Client: The target is a response regulator receiver protein from Hyphomicrobiales: MAKRVLVVEDEMTIAMMIEDMLVDLGHEVVATAARLPSALEVAADGNLDFVILDVNLAGHQSFPVAAVLQQRGIPFAFATGYGPAGIDPAFAGRPVLTKPFTTADLAAVIESVG

The starting binder is this nanobody: QVQLVESGGALVQPGGSLRLSCAASGFTDSRSAMSWYRQAPGKEREWVAAIRRGRPGASYEDSVKGRFTISRDDARNTVYLQMNSLKPEDTAVYYCARVVLDRGSWQFYWGQGTQVTVSS

Folding the sequences together gives this model.
């Protein structure tokens, strides 16, 4: 079941690898955002089924993006290099992908929100 | 064995140009992206540009957009970074990197780096 995915990640080598994982799983990456303003714009206006959301986006916390996604009812998972610590309690219970994650980890998270 | 070799670093004046090369060998993966990173004295290593293999796509860090161009020669398994309008703040060791998907997990490989110095 193909999903339209936004990837929010400031490390573009990683973003490209995540895109390749998503394509291998049969999904479509409709946008990749490296900075908070562009991520907010796509989160507010995009036709999205799922979002992978880095917690730390170029030195800024991405929780404003999470708030927009939550208001729109768009499923998302956090991605982080440091585990679930530091995630705003308003988003407790959202899935967390610890980087680096496998294609199987990504597939499981996407399935869990569907 | 897998190897990434950077070359082309030099001392140049502000406003000058330089072309870096990264030759890759021993990799069997056909789809991995290749990137340039840099590390200035006293700073953390930062991403500069990336180019997709297998389909079109290049991306740049904001401070280098319009000045740097990443390109590839797939026949030689080499990636280039054309650097124009160089500034003293571009002074750094430039590293080539490649991420491959190995057994469902990504793995970074790095070159040894090439020094770029922009000074009057």
């Amino acid at each position: 079941m193909a999903k339209r995915v936004l990837v929010v990640e400031d490390e573009m080598t990683i973003a490209m690898m995540i895109e390749d994982m998503l394509v291998d799983l049969g999904h479509e990456v409709v946008a990749t955002a490296a900075r908070l303003p562009s991520a907010l714009e796509v989160a507010a206006d995009g036709n999205l089924d799922f979002v992978i959301l880095d917690v730390n986006l170029a030195g800024h916390q991405s929780f404003p993006v999470a708030a927009v996604l939550q208001q729109r009812g768009i499923p998302f998972a956090f991605a982080t290099g440091y585990g679930p610590a530091g995630i705003d309690p308003a988003f407790a219970g959202r899935p967390v992908l610890t980087k680096p994650f496998t294609t199987a980890d990504l597939a499981a998270v996407i399935e869990s929100v569907g | 064995q897998v190897q990434l070799v950077e070359s082309g670093g030099a001392l140049v004046q502000p406003g000058g140009s330089l072309r870096l090369s990264c030759a890759a060998s021993g990799f069997t993966d056909s789809r991995s992206a290749m990137s340039w990173y840099r590390q200035a004295p006293g700073k953390e290593r930062e991403w500069v540009a990336a180019i997709r293999r297998g389909r079109p796509g290049a991306s740049y860090e904001d401070s280098v957009k319009g000045r740097f161009t990443i390109s590839r020669d797939d026949a030689r398994n080499t990636v280039y970074l054309q650097m124009n309008s160089l500034k003293p703040e571009d002074t750094a060791v430039y590293y080539c990197a490649r991420v491959v998907l190995d057994r469902g997990s990504w793995q970074f490989y790095w070159g040894q780096g090439t020094q770029v110095t922009v000074s009057s």

Consultant: Every structure and binding effect here is a computed prediction, not a measurement.

Client: In the first round, does the binder swap Arg52→Tyr, numbered sequentially along the chain, make association with the target less stable?

Consultant: No, predicted stability is about the same. In CDR2, Arg52 lies against target Met16 and forms salt bridges with target Glu19 and Asp20. Tyrosine keeps only the methionine contact. Elsewhere, binder Leu101 reaches target Thr102, while binder Glu61 loses its bridge to target Arg35. Arg52's charge seems dispensable here, but the starting design remains the incumbent.

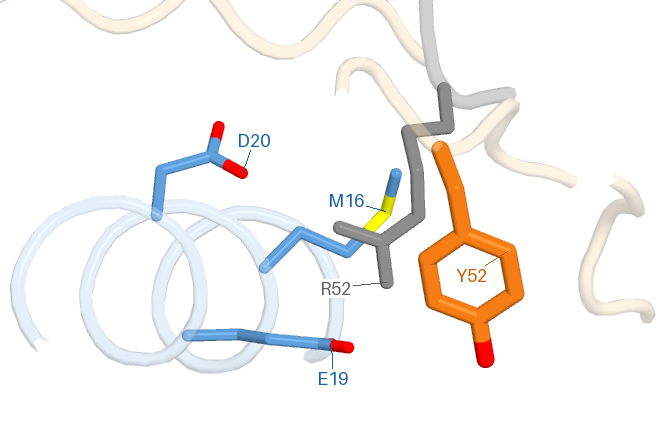
Arg52→Tyr, with the old side chain gray, the new one orange, and target Met16, Glu19 and Asp20 blue. Only one of the repeated predictions is pictured each time, with dashes for its possible hydrogen bonds; the discussion ignores those that don't recur across predictions.

Client: I'm deciding whether to order Val99→Trp. Does it bind better or worse than the incumbent?

Consultant: Worse; predicted binding drops. Val99, in CDR3, rests against Thr13 and Met17 on a target helix. With tryptophan, the binder has no reliable placement, perhaps because the large ring cannot fit there.

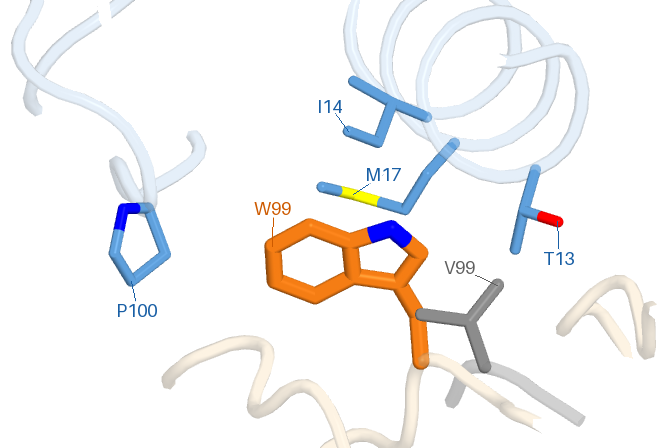
Val99→Trp beside target Thr13, Ile14, Met17 and Pro100.

Client: Is complex formation favoured or disfavoured by Gly104→Ile with Phe108→Thr?

Consultant: Disfavoured, in the model. In CDR3, Phe108 covers target Thr13 and Ile14, while Gly104 grazes target Thr102 and Thr103. Neither replacement holds a contact, and the binder's Glu61 bridge goes. Binder Leu101 and Ser105 pick up target Met21 and Pro100 respectively, apparently too little to compensate.

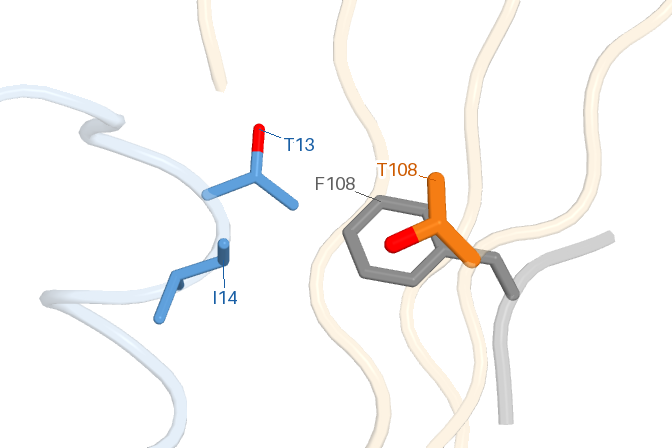
Phe108→Thr beside target Thr13 and Ile14.

Client: Is Phe108→Val alone expected to keep, gain or lose binding?

Consultant: It is expected to lose binding. Valine is still hydrophobic, but gives up the ring's contacts with target Thr13 and Ile14, which suggests that reach matters at this position.

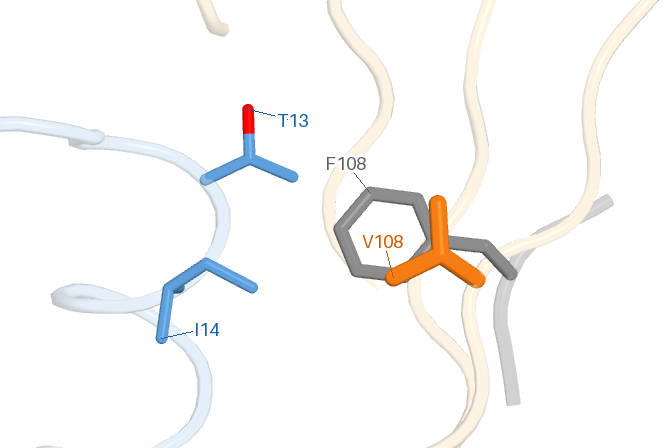
Phe108→Val beside target Thr13 and Ile14.

Client: Compared with the incumbent, does Arg52→Ala with Val99→Glu improve binding?

Consultant: No, predicted binding declines sharply, and no dependable pose emerges. Alanine is probably too short to replace arginine against target Met16, Glu19 and Asp20, while glutamate would bring a charge against target Thr13 and Met17. Either swap could be responsible.

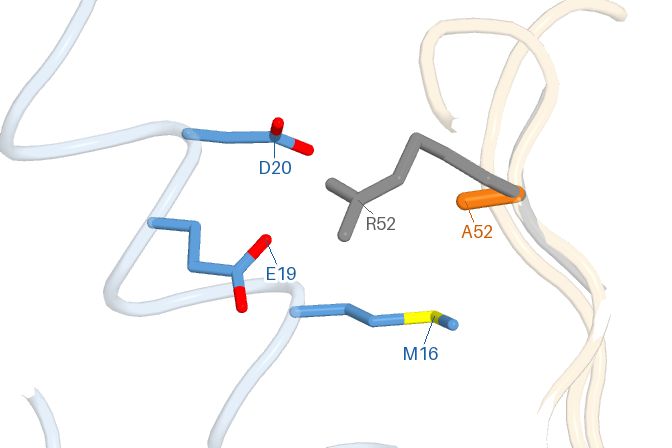
Arg52→Ala, overlaid on the earlier design's pose, with target Met16, Glu19 and Asp20.

Client: Does Arg55→Leu with Trp106→Ser make association less stable?

Consultant: Yes, far less stable in the prediction, with no trustworthy pose. Leucine cannot make the salt bridge from CDR2's Arg55 to target Asp20. Trp106, in CDR3, spans a largely hydrophobic target patch: Ile14, Met17, Ile18, Met21, Lys99, Pro100 and Phe101. A small polar serine would presumably leave that uncovered, though the two effects cannot be separated.

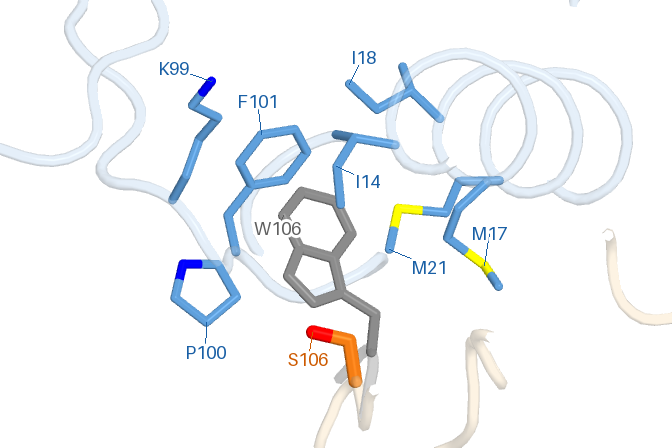
Trp106→Ser, overlaid on the earlier design's pose, with target residues including Ile14, Met21 and Phe101.

Client: If I order Arg52→Tyr with Arg55→Ser, should I expect better or worse binding?

Consultant: Worse; computed binding drops and the pose becomes uncertain. Both binder arginines facing target Glu19 and Asp20 are gone. Since Tyr52 alone is tolerated, the likely cause is losing Arg55, either in itself or as the remaining charge of the pair.

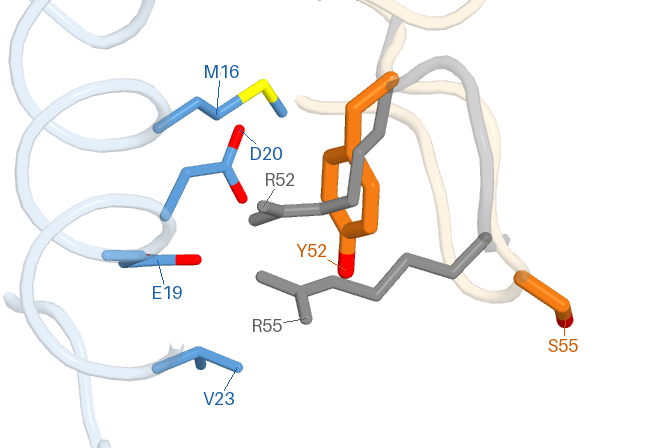
Arg52→Tyr and Arg55→Ser, overlaid on the earlier design's pose, with target Met16, Glu19, Asp20 and Val23.

Client: Is complex formation favoured or disfavoured by Ala33→Ile?

Consultant: Favoured, by prediction. Ala33, in CDR1, reaches only target Met16, whereas isoleucine also meets target Thr13 and Met17. The branched hydrophobic side chain plausibly fills spare room along the helix. Although binder Glu61 loses its bridge to target Arg35, this becomes the incumbent, and Ile33 carries forward.

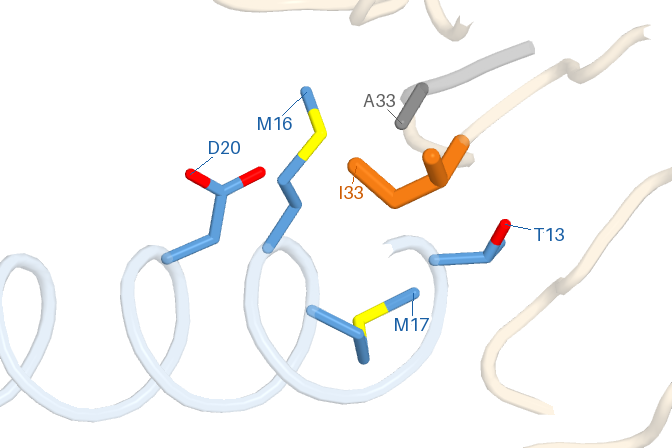
Ala33→Ile beside target Thr13, Met16, Met17 and Asp20.

Client: Is Val100→Tyr with Trp106→Val expected to keep, gain or lose binding?

Consultant: It is expected to lose binding. Binder position 100 only brushes target Met17 with either residue. Valine at 106, however, gives up the tryptophan's broad packing and its hydrogen bond to the backbone of target Phe101, making it the likelier cause. Binder Arg55 also stops leaning on target Asp20. New contacts from binder Arg52 to target Met16's backbone and binder Leu101 to target Met21 seem insufficient.

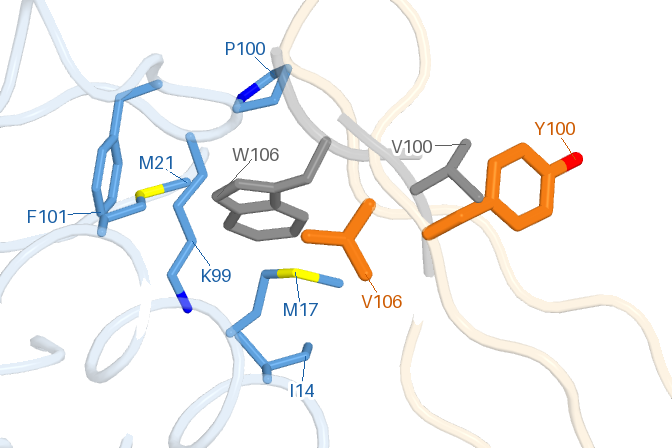
Trp106→Val and Val100→Tyr with target residues including Ile14, Met17, Met21 and Phe101.

Client: Does Ala50→Arg with Gly104→Met improve on the incumbent?

Consultant: No, modelled binding declines steeply. In CDR2, Arg50 keeps alanine's contact with target Met16 and adds a salt bridge to target Glu19. Binder Met104 merely skims the target loop, as glycine does, and binder Trp106 loses target Met21. These contacts hardly explain so large a drop; crowding or lost glycine flexibility might.

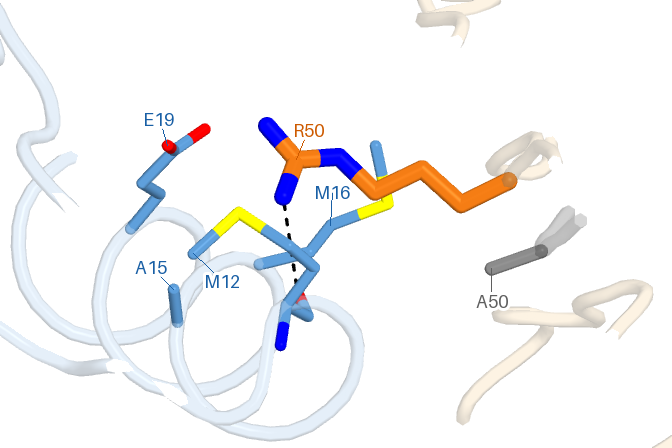
Ala50→Arg beside target Met12, Ala15, Met16 and Glu19.

Client: Does Ile33→Val with Arg55→Asn make association less stable?

Consultant: Yes, it is predicted to be less stable. Valine meets the same target residues as isoleucine, with less bulk. The incumbent's Arg55 lies along target Asp20 and Val23 and pairs with target Asp24, and asparagine keeps none of this. That points toward the arginine, without clearing the valine.

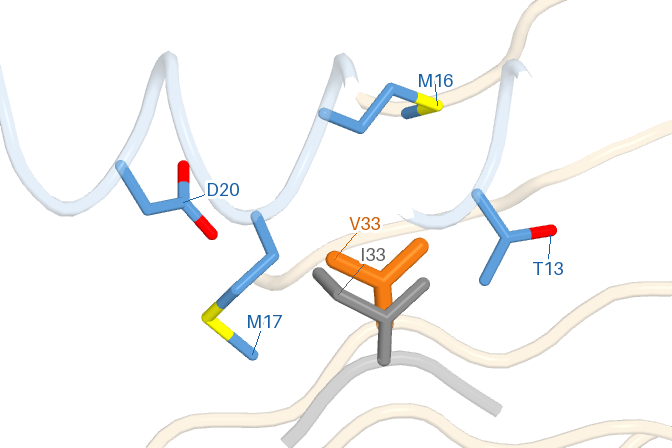
Ile33→Val beside target Thr13, Met16, Met17 and Asp20.

Client: I'm considering ordering Ile33→Phe with Ser35→Ile. Does it bind better or worse?

Consultant: Much worse, by prediction. Phenylalanine keeps target Met16 and Met17 but trades target Thr13 for Asp20. Nearby in CDR1, Ile35 touches target Thr13 but cannot make serine's hydrogen bond to it. Binder Arg55 loses its packing against target Asp20 and its bridge to Asp24, and binder Phe108 loses target Ile14. The added bulk may be shifting the whole interface.

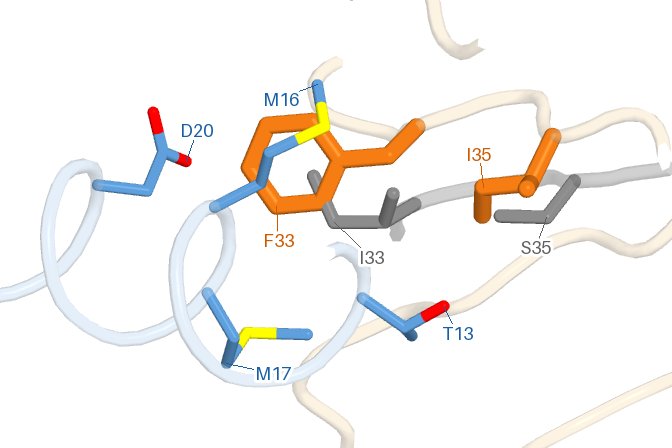
Ile33→Phe and Ser35→Ile beside target Thr13, Met16, Met17 and Asp20.

Client: Is complex formation favoured or disfavoured by Arg31→Ile with Phe108→Leu?

Consultant: Disfavoured, as modelled. Arg31, in CDR1, forms a salt bridge with target Asp24, whereas isoleucine only grazes target Met17 and Asp20. Binder Leu108 keeps target Thr13 but loses Ile14. This round cannot apportion the cost between them.

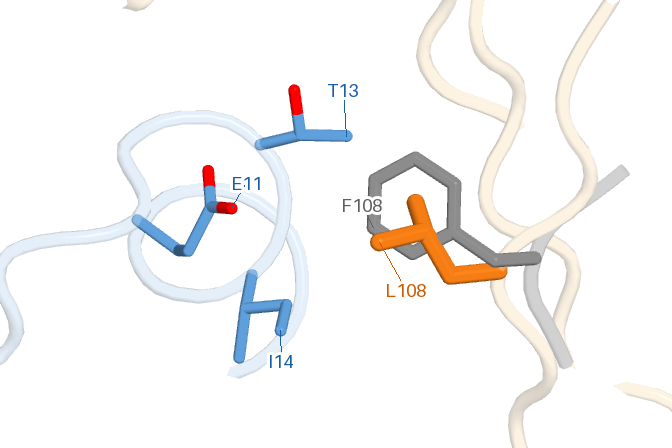
Phe108→Leu beside target Glu11, Thr13 and Ile14.

Client: Is Val100→Thr with Ser105→Leu expected to keep, gain or lose binding?

Consultant: It is expected to gain binding. Ser105, in CDR3, scarcely reaches the target loop of Pro100, Phe101 and Thr102, while leucine settles against it. The backbone of binder Gly104 now hydrogen-bonds to target Thr103, and binder Leu101 meets target Met21, although binder Arg55 and Phe108 lose packing against target Asp20 and Thr13 respectively. Binder Thr100, like valine, only brushes target Met17, so leucine's added nonpolar surface is the likelier explanation, though it is not isolated. Both swaps enter the incumbent.

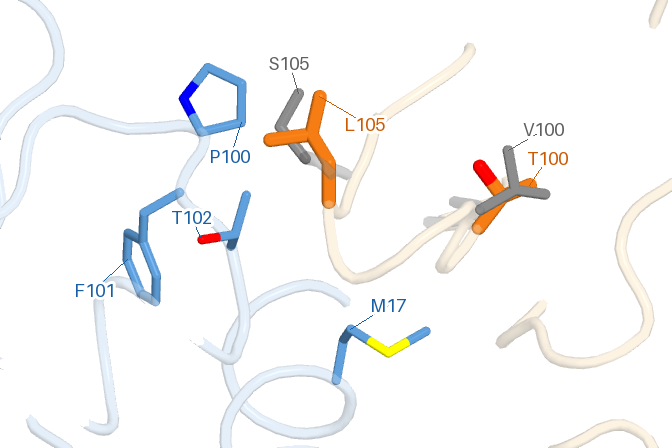
Ser105→Leu and Val100→Thr with target Met17, Pro100, Phe101 and Thr102.

Client: Against that incumbent, does Trp106→Tyr with Phe108→Leu improve binding?

Consultant: Yes, predicted binding improves. Tyrosine keeps an aromatic ring against target Ile14, Met21, Pro100 and Phe101, while releasing target Met17 and Lys99. Binder Leu108 only skims target Ile14, where phenylalanine rests on both Ile14 and Glu11. The contacts shrink, so they do not explain the gain, and neither swap can be credited alone. Both carry forward.

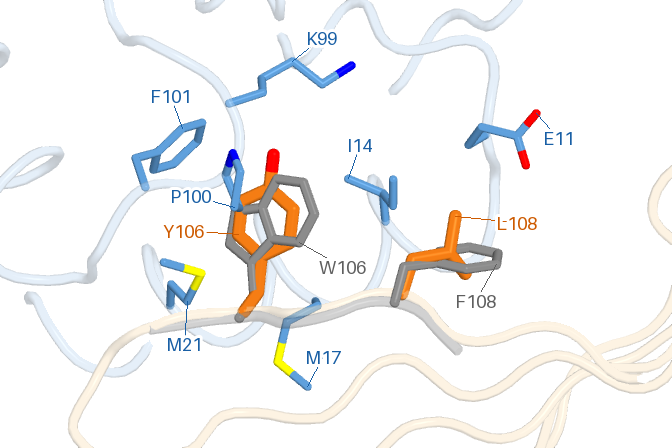
Trp106→Tyr and Phe108→Leu with target residues including Glu11, Ile14, Met21 and Phe101.

Client: Does Arg31→Ile with Gly54→Arg make association less stable?

Consultant: Yes, computed stability falls a long way. Binder Ile31 trades the salt bridge with target Asp24 for contact with target Met17. In CDR2, Arg54 takes over that bridge, where glycine has no lasting contact. Binder Arg55 gains a bridge to target Glu19, and binder Val99 loses target Ile14. The contacts leave the size of the drop unexplained; the loop may need its glycine, or the charge may be better placed at 31.

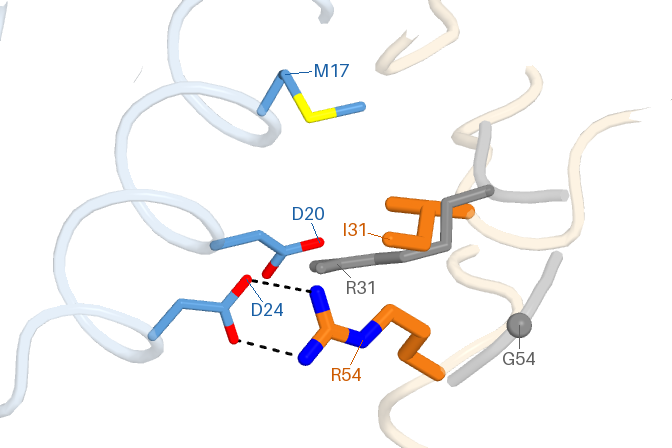
Arg31→Ile and Gly54→Arg with target Met17, Asp20 and Asp24.

Client: If I order Ser59→Gly, does it bind better or worse than the incumbent?

Consultant: Neither; predicted binding is about the same. Ser59, in CDR2, has only a glancing contact with target Met16, so its loss with glycine presumably costs little. The incumbent stays.

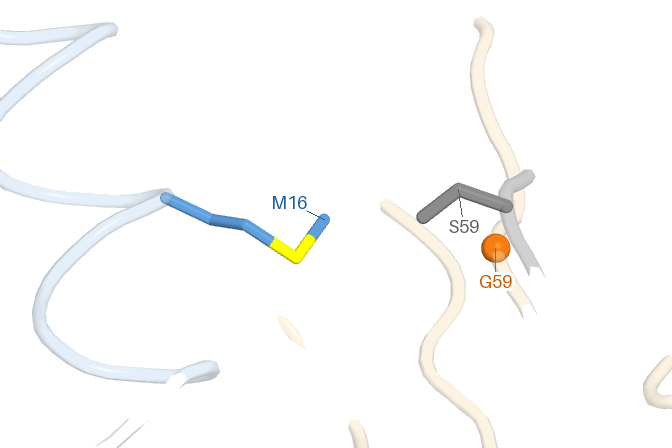
Ser59→Gly beside target Met16.

Client: Which design comes out best overall?

Consultant: The one carrying Ala33→Ile, Val100→Thr, Ser105→Leu, Trp106→Tyr and Phe108→Leu. It is predicted to bind far better than the start, with a confidently modelled interface.

Its sequence is: QVQLVESGGALVQPGGSLRLSCAASGFTDSRSIMSWYRQAPGKEREWVAAIRRGRPGASYEDSVKGRFTISRDDARNTVYLQMNSLKPEDTAVYYCARVTLDRGLYQLYWGQGTQVTVSS

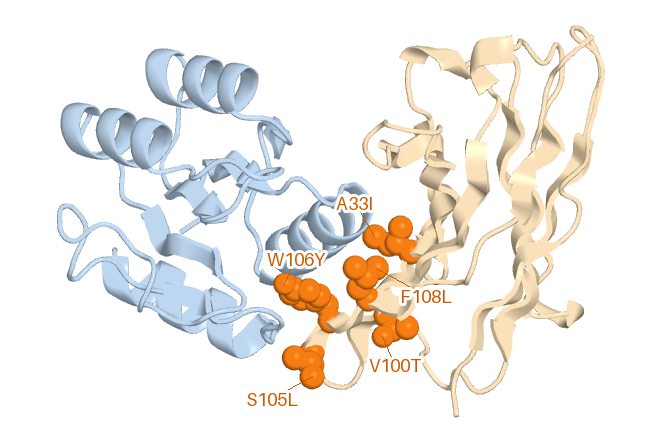
The final complex, with the target pale blue, the binder pale orange, and side chains that differ from the start as orange spheres.

Client: So what does this target want from a binder?

Consultant: The predictions favour closely fitted hydrophobic side chains along target Thr13, Met16 and Met17: on the binder, isoleucine at 33, alanine at 50, valine at 99 and leucine at 101. Binder Ser35 and Tyr37 supply hydrogen bonds to target Thr13, and binder Trp47 covers target Met12.

They also favour an aromatic ring at binder position 106, against target Ile14, Met21, Pro100 and Phe101, with binder Leu105 on the neighbouring target loop. Binder arginines at 31 and 55 suit the acidic target patch of Asp20 and Asp24, while binder Arg52 can give way to tyrosine.

On the binder, the predictions argue against tryptophan at 99 and short side chains at 108, where leucine appears in a gain only alongside Tyr106. Paired swaps also cast doubt on small residues at 106, a charge at 99, more bulk at 33, 35 or 50, and replacing Gly54 or Gly104. An added salt bridge is no assurance of better predicted binding.